User: The target is bacterial NADPH-dependent 7-cyano-7-deazaguanine reductase.

Target sequence: MKKELLEVFDNQFPDRDYTIEIVNPEFTSVCPKTGLPDFGTITLRYVPDKVCIELKSLKYYYLEFRNAGIFYENITNTILDHMISALHPRTLTVTTEWKARGGITETVTASYSSADKA

Starting minibinder: SRILAVIRYLVREGFSLRDIGMYLAYELADKGPAAEAWAIADELLKEAGLSEEDREEIRRYFFEHMKNAQAFYKYFQ

Folding the sequences together gives this model.
């Protein structure tokens, strides 16, 4: 459980919607079947409500996955859940792009909206 | 060695020299000063058959990532 590493700071402009996009092109995890490294790019794109994610803590949160044997789909949805819990954002999309073996690539997208279905 | 086997895998599968440099920086971040860690990495890359040109490019990426890699180990001690 890595979500306790995430730190936040106050959104000084809660009366308008604005989008934050954070790209990490250096994400690494381990394939659960082979034990070999996987390399990916993670993009967070969100509209903050009360708080914004602090980038240094986010970097260490991502590095905790470095030796984790987790399928790409589970990584993406785990990050979505942890970011929802830390930020309670108005909207959030997590996109992961993976360099796959044998020429196959994979992109996983998971989204959340606080207003949807409310 | 396990690192050598991973280097050979990364080369065989067509991963970039940047990916290889980043992998090595994190695997060797606990081997003392960055120059000493690179000496270990360079010998493994030679053993894996990488050219001097490719090793020089990997070296740039290795040092680019080494500060973060060393900070990571200090943060999680």
């Amino acid at each position: 459980m890595k979500k306790e590493l995430l730190e936040v700071f106050d959104n000084q402009f809660p009366d308008r919607d604005y989008t934050i996009e954070i790209v990490n092109p250096e994400f690494t995890s381990v394939c659960p079947k082979t034990g070999l490294p996987d390399f990916g790019t993670i993009t967070l794109r969100y509209v903050p409500d009360k708080v914004c994610i602090e980038l240094k803590s986010l970097k260490y949160y991502y590095l905790e996955f470095r030796n984790a044997g987790i399928f790409y789909e589970n990584i993406t949805n785990t990050i979505l859940d942890h970011m929802i819990s830390a930020l309670h954002p108005r909207t959030l999309t997590v996109t992961t792009e993976w360099k796959a073996r044998g020429g196959i690539t994979e992109t996983v997208t998971a989204s959340y909206s606080s207003a949807d279905k409310a | 060695s396990r690192i050598l086997a991973v280097i050979r895998y990364l080369v065989r599968e067509g991963f970039s020299l940047r990916d290889i440099g980043m992998y090595l920086a994190y695997e060797l971040a606990d081997k003392g000063p960055a120059a000493e860690a690179w000496a270990i990495a360079d010998e493994l890359l030679k053993e894996a058959g990488l050219s001097e040109e490719d090793r020089e490019e990997i070296r740039r990426y290795f040092f680019e990532h080494m500060k973060n890699a060393q900070a990571f180990y200090k943060y999680f001690q």

Advisor: Every structure and outcome here is a computed prediction, not an experimental measurement.

User: The first trial is F76Q in the binder's helix 4, where F76 rests against the target's L5, Y60 and E64. What happens?

Advisor: The edit is predicted to strengthen binding and joins the baseline, the best design so far. Q76 only grazes the target's E64, so added contact cannot explain the gain. Perhaps a flexible polar side chain suits this end of the helix better than a ring.

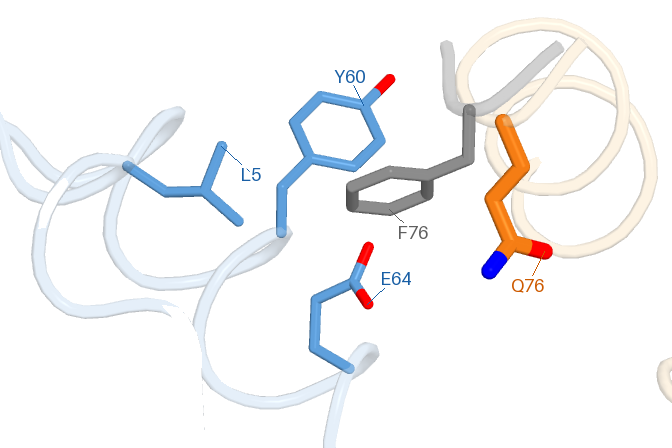
F76Q, with the old side chain in gray, the new one in orange and the target's L5, Y60 and E64 in blue. Throughout, dashed lines are the polar contacts of just the one model drawn; only those that persist from model to model count as bonds in the text.

User: What about H65I with A71M, both in helix 4? H65 touches the target's E26, and A71 brushes its Y60.

Advisor: Together they are predicted to weaken binding, so the baseline stays. I65 makes no lasting contact, and M71 still only brushes the target's Y60. Losing the contact at position 65 may be the cost, but neither edit is isolated.

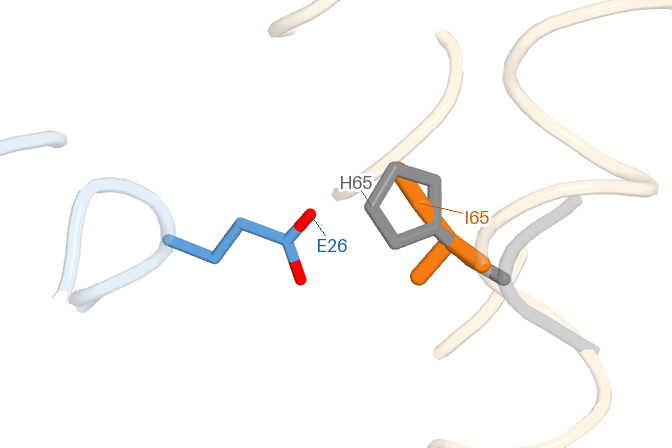
H65I beside the target's E26.

User: F72, also in helix 4, lies against the target's Y60, L63 and E64. How does F72I fare?

Advisor: Predicted binding weakens, and F72 stays. Isoleucine keeps the target's Y60 and L63 but loses E64, which suggests that the broad ring covers this helical surface better than a shorter, branched side chain.

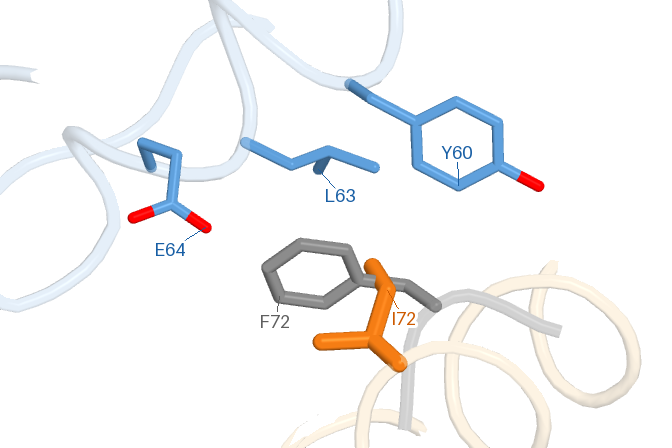
F72I with the target's Y60, L63 and E64.

User: Next come D19Y and E27Y in helix 2. D19 touches the target's F39 and forms a salt bridge with its K99, while E27 forms one with its R66.

Advisor: The pair is predicted to weaken binding and is dropped. Y19 keeps the target's F39 and Y27 hydrogen-bonds to its N67, but both salt bridges vanish. Neutral rings are probably poor substitutes for acids opposite these positive charges.

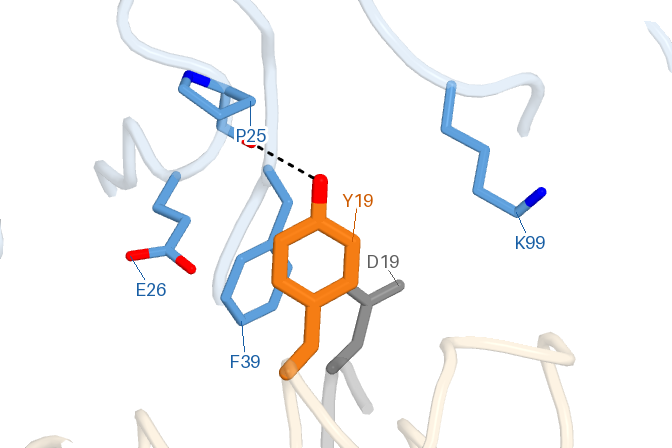
D19Y with the target's P25, E26, F39 and K99.

User: And E27Y alone, replacing just the partner of the target's R66?

Advisor: This too is predicted to weaken binding, so E27 remains. Y27 lies against the target's R66 and N67, hydrogen-bonding to N67 and to the R66 backbone. Those contacts apparently do not make up for the charge pair.

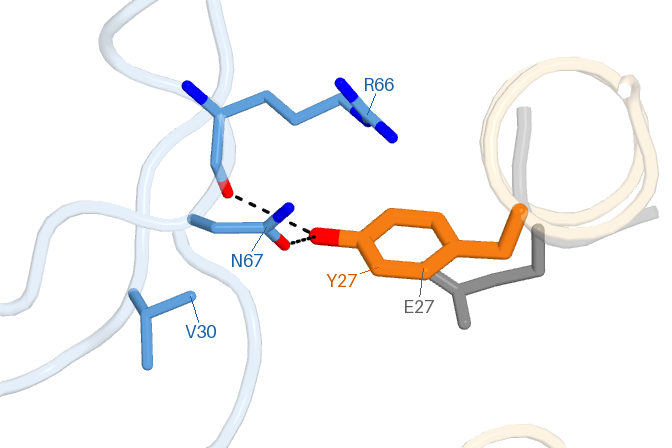
E27Y with the target's V30, R66 and N67.

User: Back in helix 4, Q76 grazes the target's E64. What does Q76Y do?

Advisor: It is predicted to weaken binding, and the baseline keeps Q76. Tyrosine touches and hydrogen-bonds to the target's E64, so the contacts do not explain the loss. Both aromatic residues trail glutamine here, hinting that a bulky ring is unwelcome.

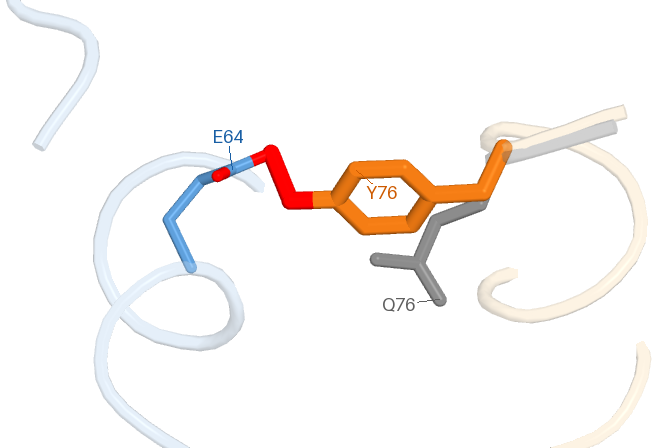
Q76Y beside the target's E64.

User: Suppose Q76Y comes with H65F in the same helix. Beforehand, Q76 skims the target's E64 and H65 touches its E26.

Advisor: Weaker binding is again predicted, and neither edit is kept. F65 still meets the target's E26, while Y76 reaches its L5 and hydrogen-bonds to its E64. Since Q76Y is unfavorable alone, H65F need not be to blame.

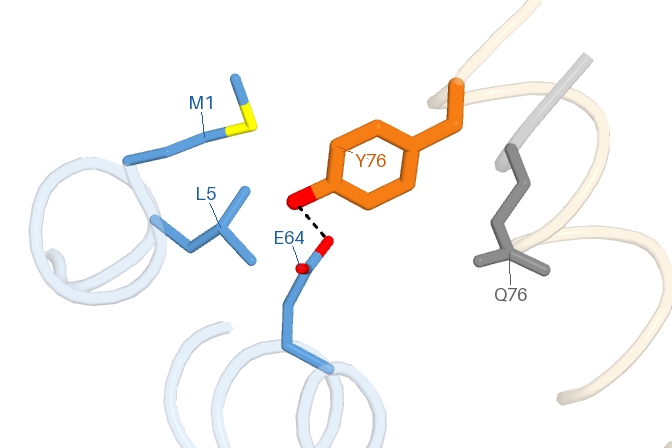
Q76Y with the target's M1, L5 and E64.

User: In helix 2, Y23 sits against the target's P37. What comes of Y23W?

Advisor: Tryptophan is predicted to strengthen binding, and it joins Q76 in the baseline. W23 keeps the target's P37 and adds its F39. The larger ring system likely spans these two nonpolar strand residues more fully.

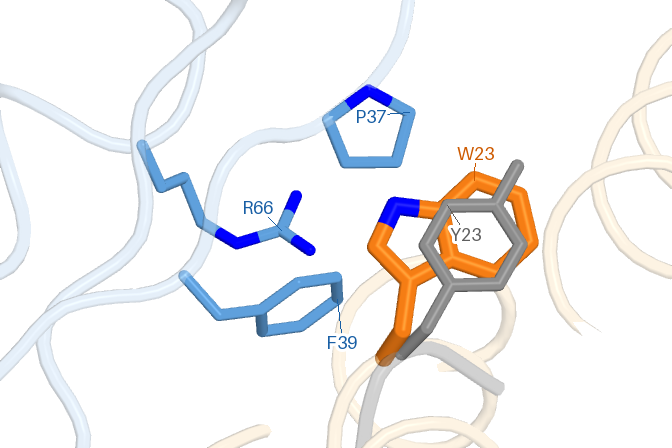
Y23W with the target's P37, F39 and R66.

User: With W23 on the target's P37 and F39, how about W23E?

Advisor: That is predicted to weaken binding greatly, so W23 stays. E23 holds the target's P37 and forms a salt bridge with its R66, but loses F39. Elsewhere, the binder's Y9, F15 and N68 gain contacts. The inference is that nonpolar coverage here is worth more than all these additions.

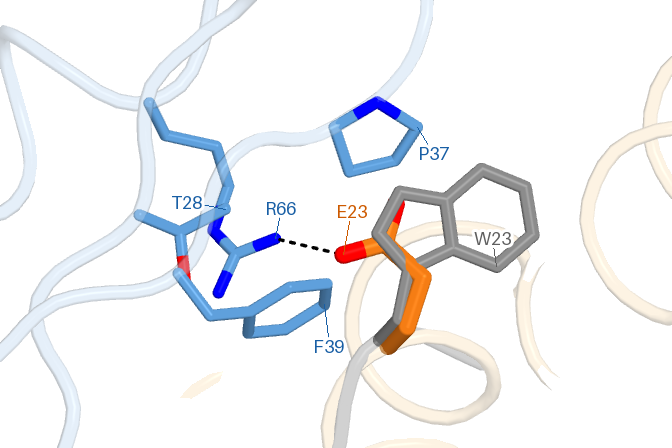
W23E with the target's T28, P37, F39 and R66.

User: N68 in helix 4 makes only glancing contact with the target's K59. What is the effect of N68D?

Advisor: Predicted binding is about the same, and the baseline keeps N68. D68 settles against the target's K59 in a salt bridge. Meanwhile, the binder's F15 gains the target's K99, and the binder's E13 loses the target's R101. The cost of stripping water from the charges may offset the new bridge.

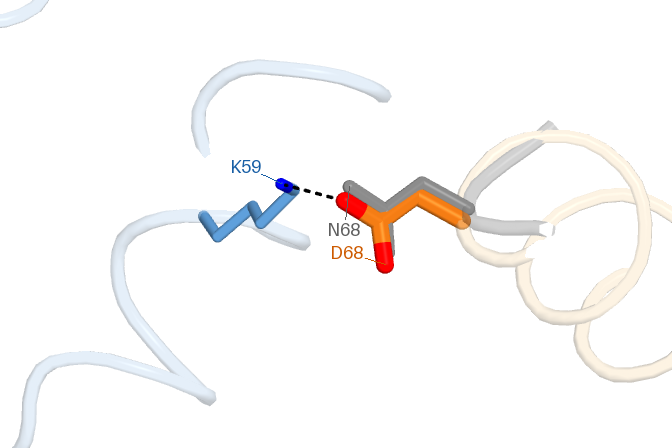
N68D beside the target's K59.

User: The binder's Y26, in helix 2, leans on the target's L63 and R66. What about Y26D?

Advisor: Binding is predicted to weaken sharply, so Y26 is retained. D26 forms a salt bridge and a backbone hydrogen bond with the target's R66 but no longer reaches its L63. As at position 23, a charge pair seems a poor trade for an aromatic surface.

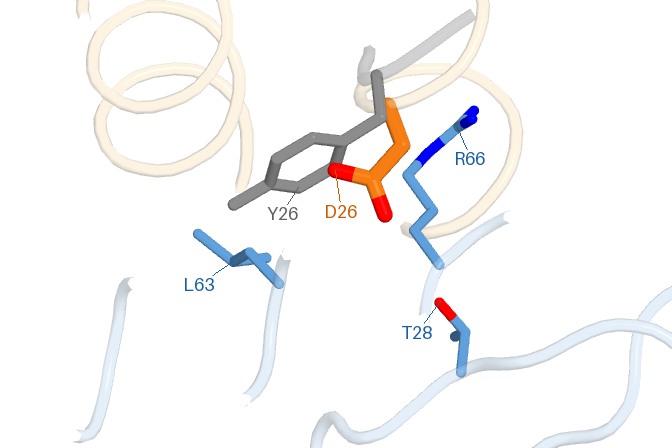
Y26D with the target's T28, L63 and R66.

User: Now F15I with N68D. F15, in a binder loop, touches the target's F39 and R101, and N68 grazes its K59.

Advisor: The combination is predicted to strengthen binding, and both edits enter the baseline. I15 keeps the target's F39, D68 forms the salt bridge to its K59, and the binder's I15 and E13 are both clear of its R101. Because N68D alone changes little, F15I probably matters, by itself or in concert with D68. Isoleucine may fit more neatly, though the contacts do not show why.

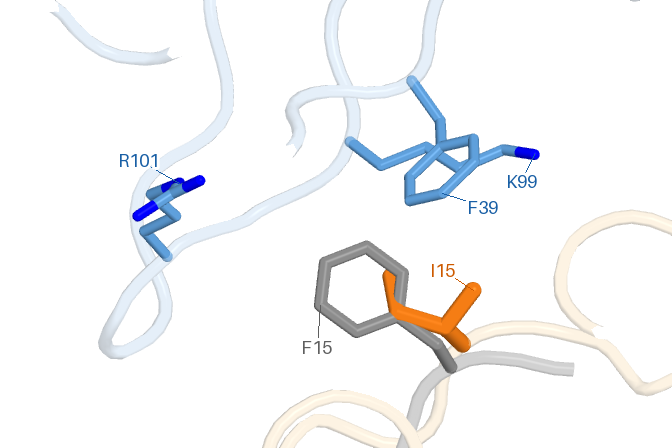
F15I with the target's F39, K99 and R101.

User: How do D19W and E27Q fare in helix 2? D19 touches the target's F39 and pairs with its K99, and E27 pairs with its R66.

Advisor: They are predicted to weaken binding by a wide margin and are discarded. W19 keeps the target's F39, Q27 just reaches its N67, and the binder's R2 gains a hydrogen bond to the target's G35 backbone. Losing both salt bridges is a likely cause, perhaps compounded by tryptophan's bulk, but each edit's share is unknown.

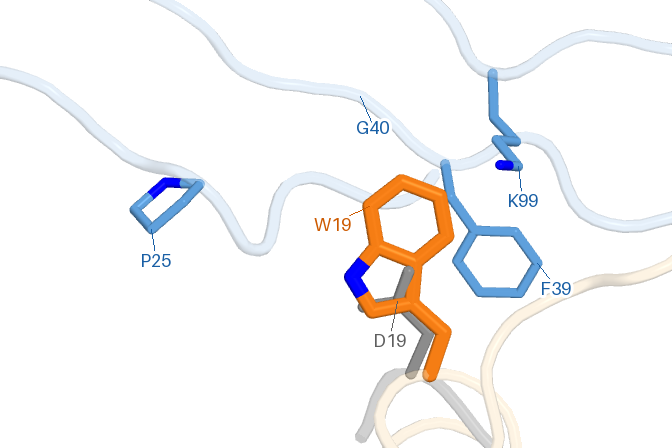
D19W with the target's P25, F39, G40 and K99.

User: The binder's loop residue S16 has no consistent contact with the target. What does S16T do?

Advisor: It leaves predicted binding essentially unchanged and is not adopted. T16 brushes the target's K99, while the binder's Y75 loses the target's Y60. The extra methyl group probably sits too near the edge of the interface to matter.

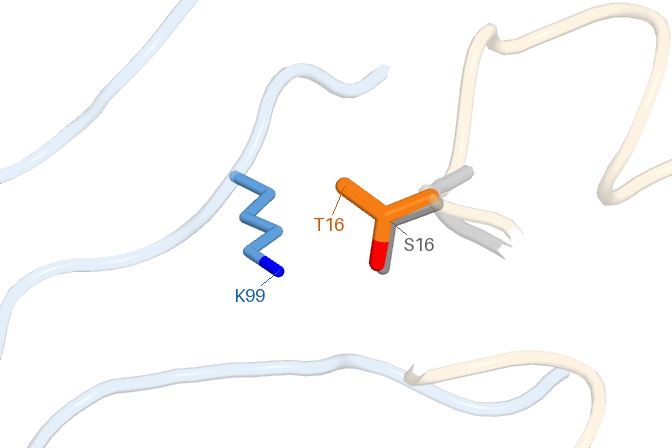
S16T beside the target's K99.

User: In helix 1, V6 rests on the target's P37. What happens with V6Y?

Advisor: The prediction is weaker binding, so V6 stays. Y6 touches the target's L36 as well as P37, but the large ring may fit awkwardly in a space that suits valine.

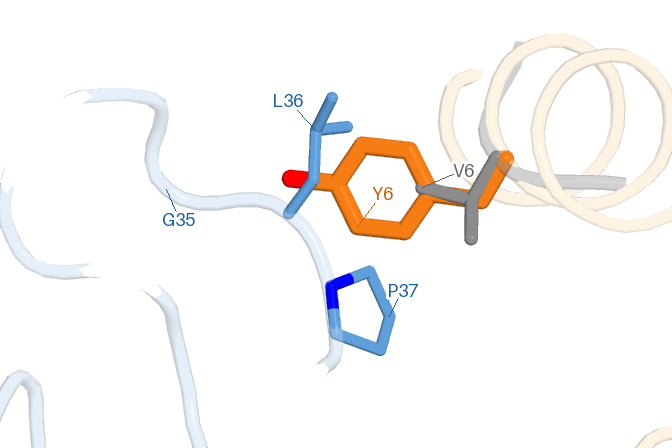
V6Y with the target's G35, L36 and P37.

User: And V6T with H65F? V6 touches the target's P37, and H65 in helix 4 touches and hydrogen-bonds to its E26.

Advisor: Binding is predicted to hold roughly level, and the baseline is unchanged. T6 keeps the target's P37, and F65 stays against its E26 without the hydrogen bond. Threonine's valine-like shape seems tolerated and that bond dispensable, although opposing effects could be cancelling.

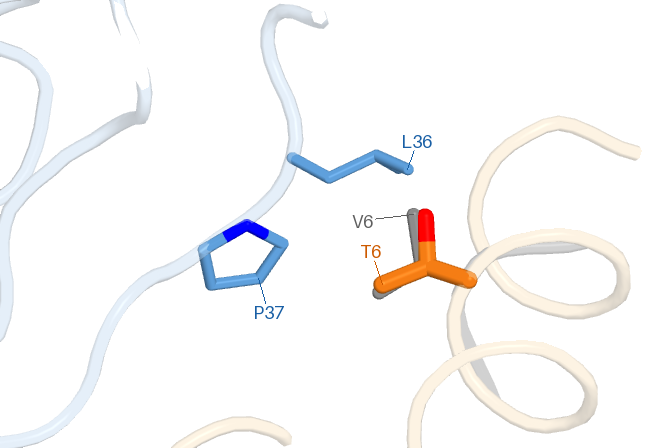
V6T with the target's L36 and P37.

User: What does V6F give at that same contact with the target's P37?

Advisor: Phenylalanine is predicted to weaken binding and is set aside. Like tyrosine, it reaches the target's L36 and P37. The shared result points to ring size, more than tyrosine's hydroxyl, as the problem.

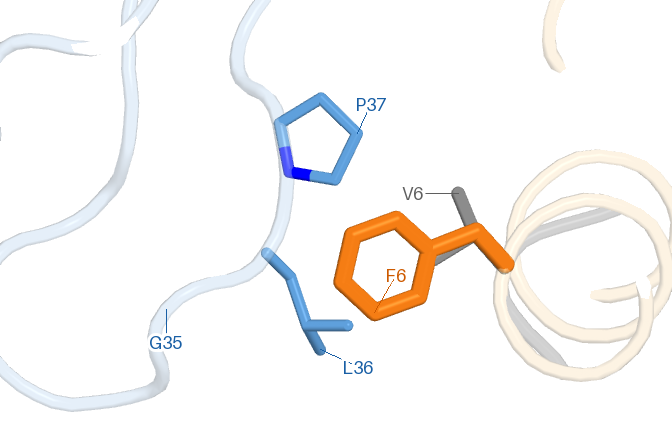
V6F with the target's G35, L36 and P37.

User: R18 in helix 2 hydrogen-bonds to the backbone of the target's P25 and sits near its K99, another positive charge. How does R18L do?

Advisor: No real change in binding is predicted, so R18 remains. L18 lies against the target's E26, and the binder's Y75 loses the target's Y60. Relief of the charge repulsion may balance the lost hydrogen bond.

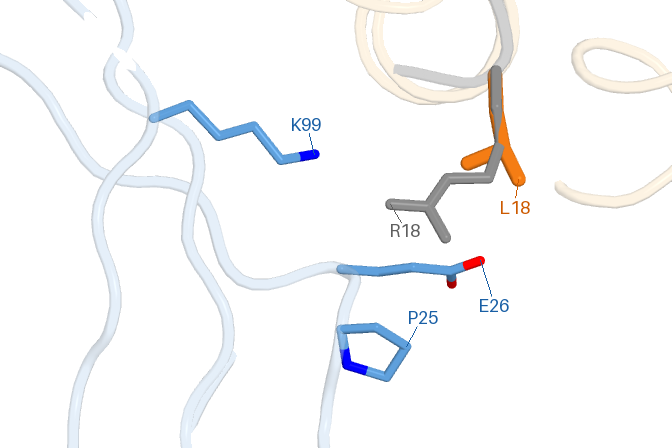
R18L with the target's P25, E26 and K99.

User: What about E27Y in helix 2 with D68N in helix 4? E27 has a salt bridge to the target's R66, and D68 has one to its K59.

Advisor: These edits are predicted to weaken binding, and the baseline stands. Y27 finds no stable partner, N68 only grazes the target's K59, and the binder's H65 no longer rests against the target's E26. The lost salt bridges are a plausible cause, though E27Y is unfavorable alone and could account for the result.

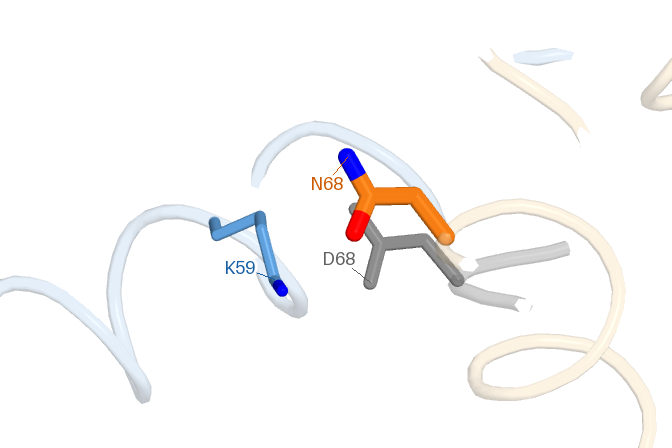
D68N beside the target's K59.

User: Which design is best overall?

Advisor: It is the baseline carrying F15I, Y23W, N68D and F76Q. It is predicted to bind far more strongly than the start, and its interface is modelled with confidence.

Final sequence: SRILAVIRYLVREGISLRDIGMWLAYELADKGPAAEAWAIADELLKEAGLSEEDREEIRRYFFEHMKDAQAFYKYQQ

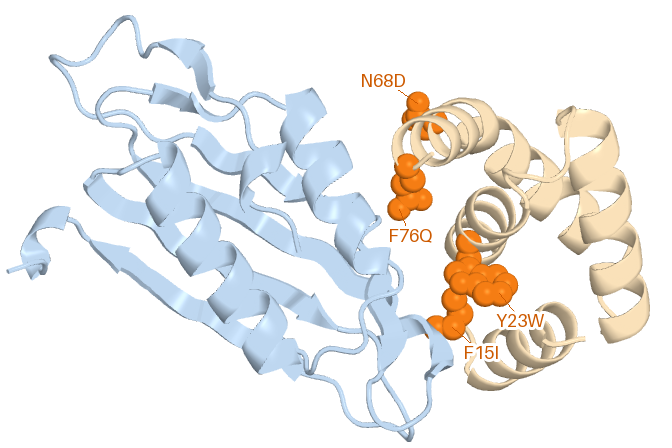
The whole final complex, with the target in pale blue, the binder in pale orange and the side chains that differ from the start as orange spheres.

User: What does this target want from a binder?

Advisor: The predictions favor nonpolar cover over the target's L36, P37 and F39, supplied by the binder's V6, Y9, L10, I15, M22 and W23. Position 23 does best with a large ring, while position 6 prefers a small branched side chain. On the target's helices, the binder's aromatic Y26 and F72 cover the target's L63, and the binder's Y75 meets the target's L5 and Y60.

Around these patches, the predictions favor acids at binder positions 19 and 27, facing the target's K99 and R66, with the more direct evidence for 27. The binder's D68, opposite the target's K59, is part of a gain only alongside I15. Binder positions 16 and 18 tolerate the edits tried.

The things to avoid in the binder are aromatic rings at 6 and 76, acids in place of the rings at 23 and 26, isoleucine at 72, and giving up the acids at 19 and 27. An added contact or salt bridge does not by itself mean stronger predicted binding.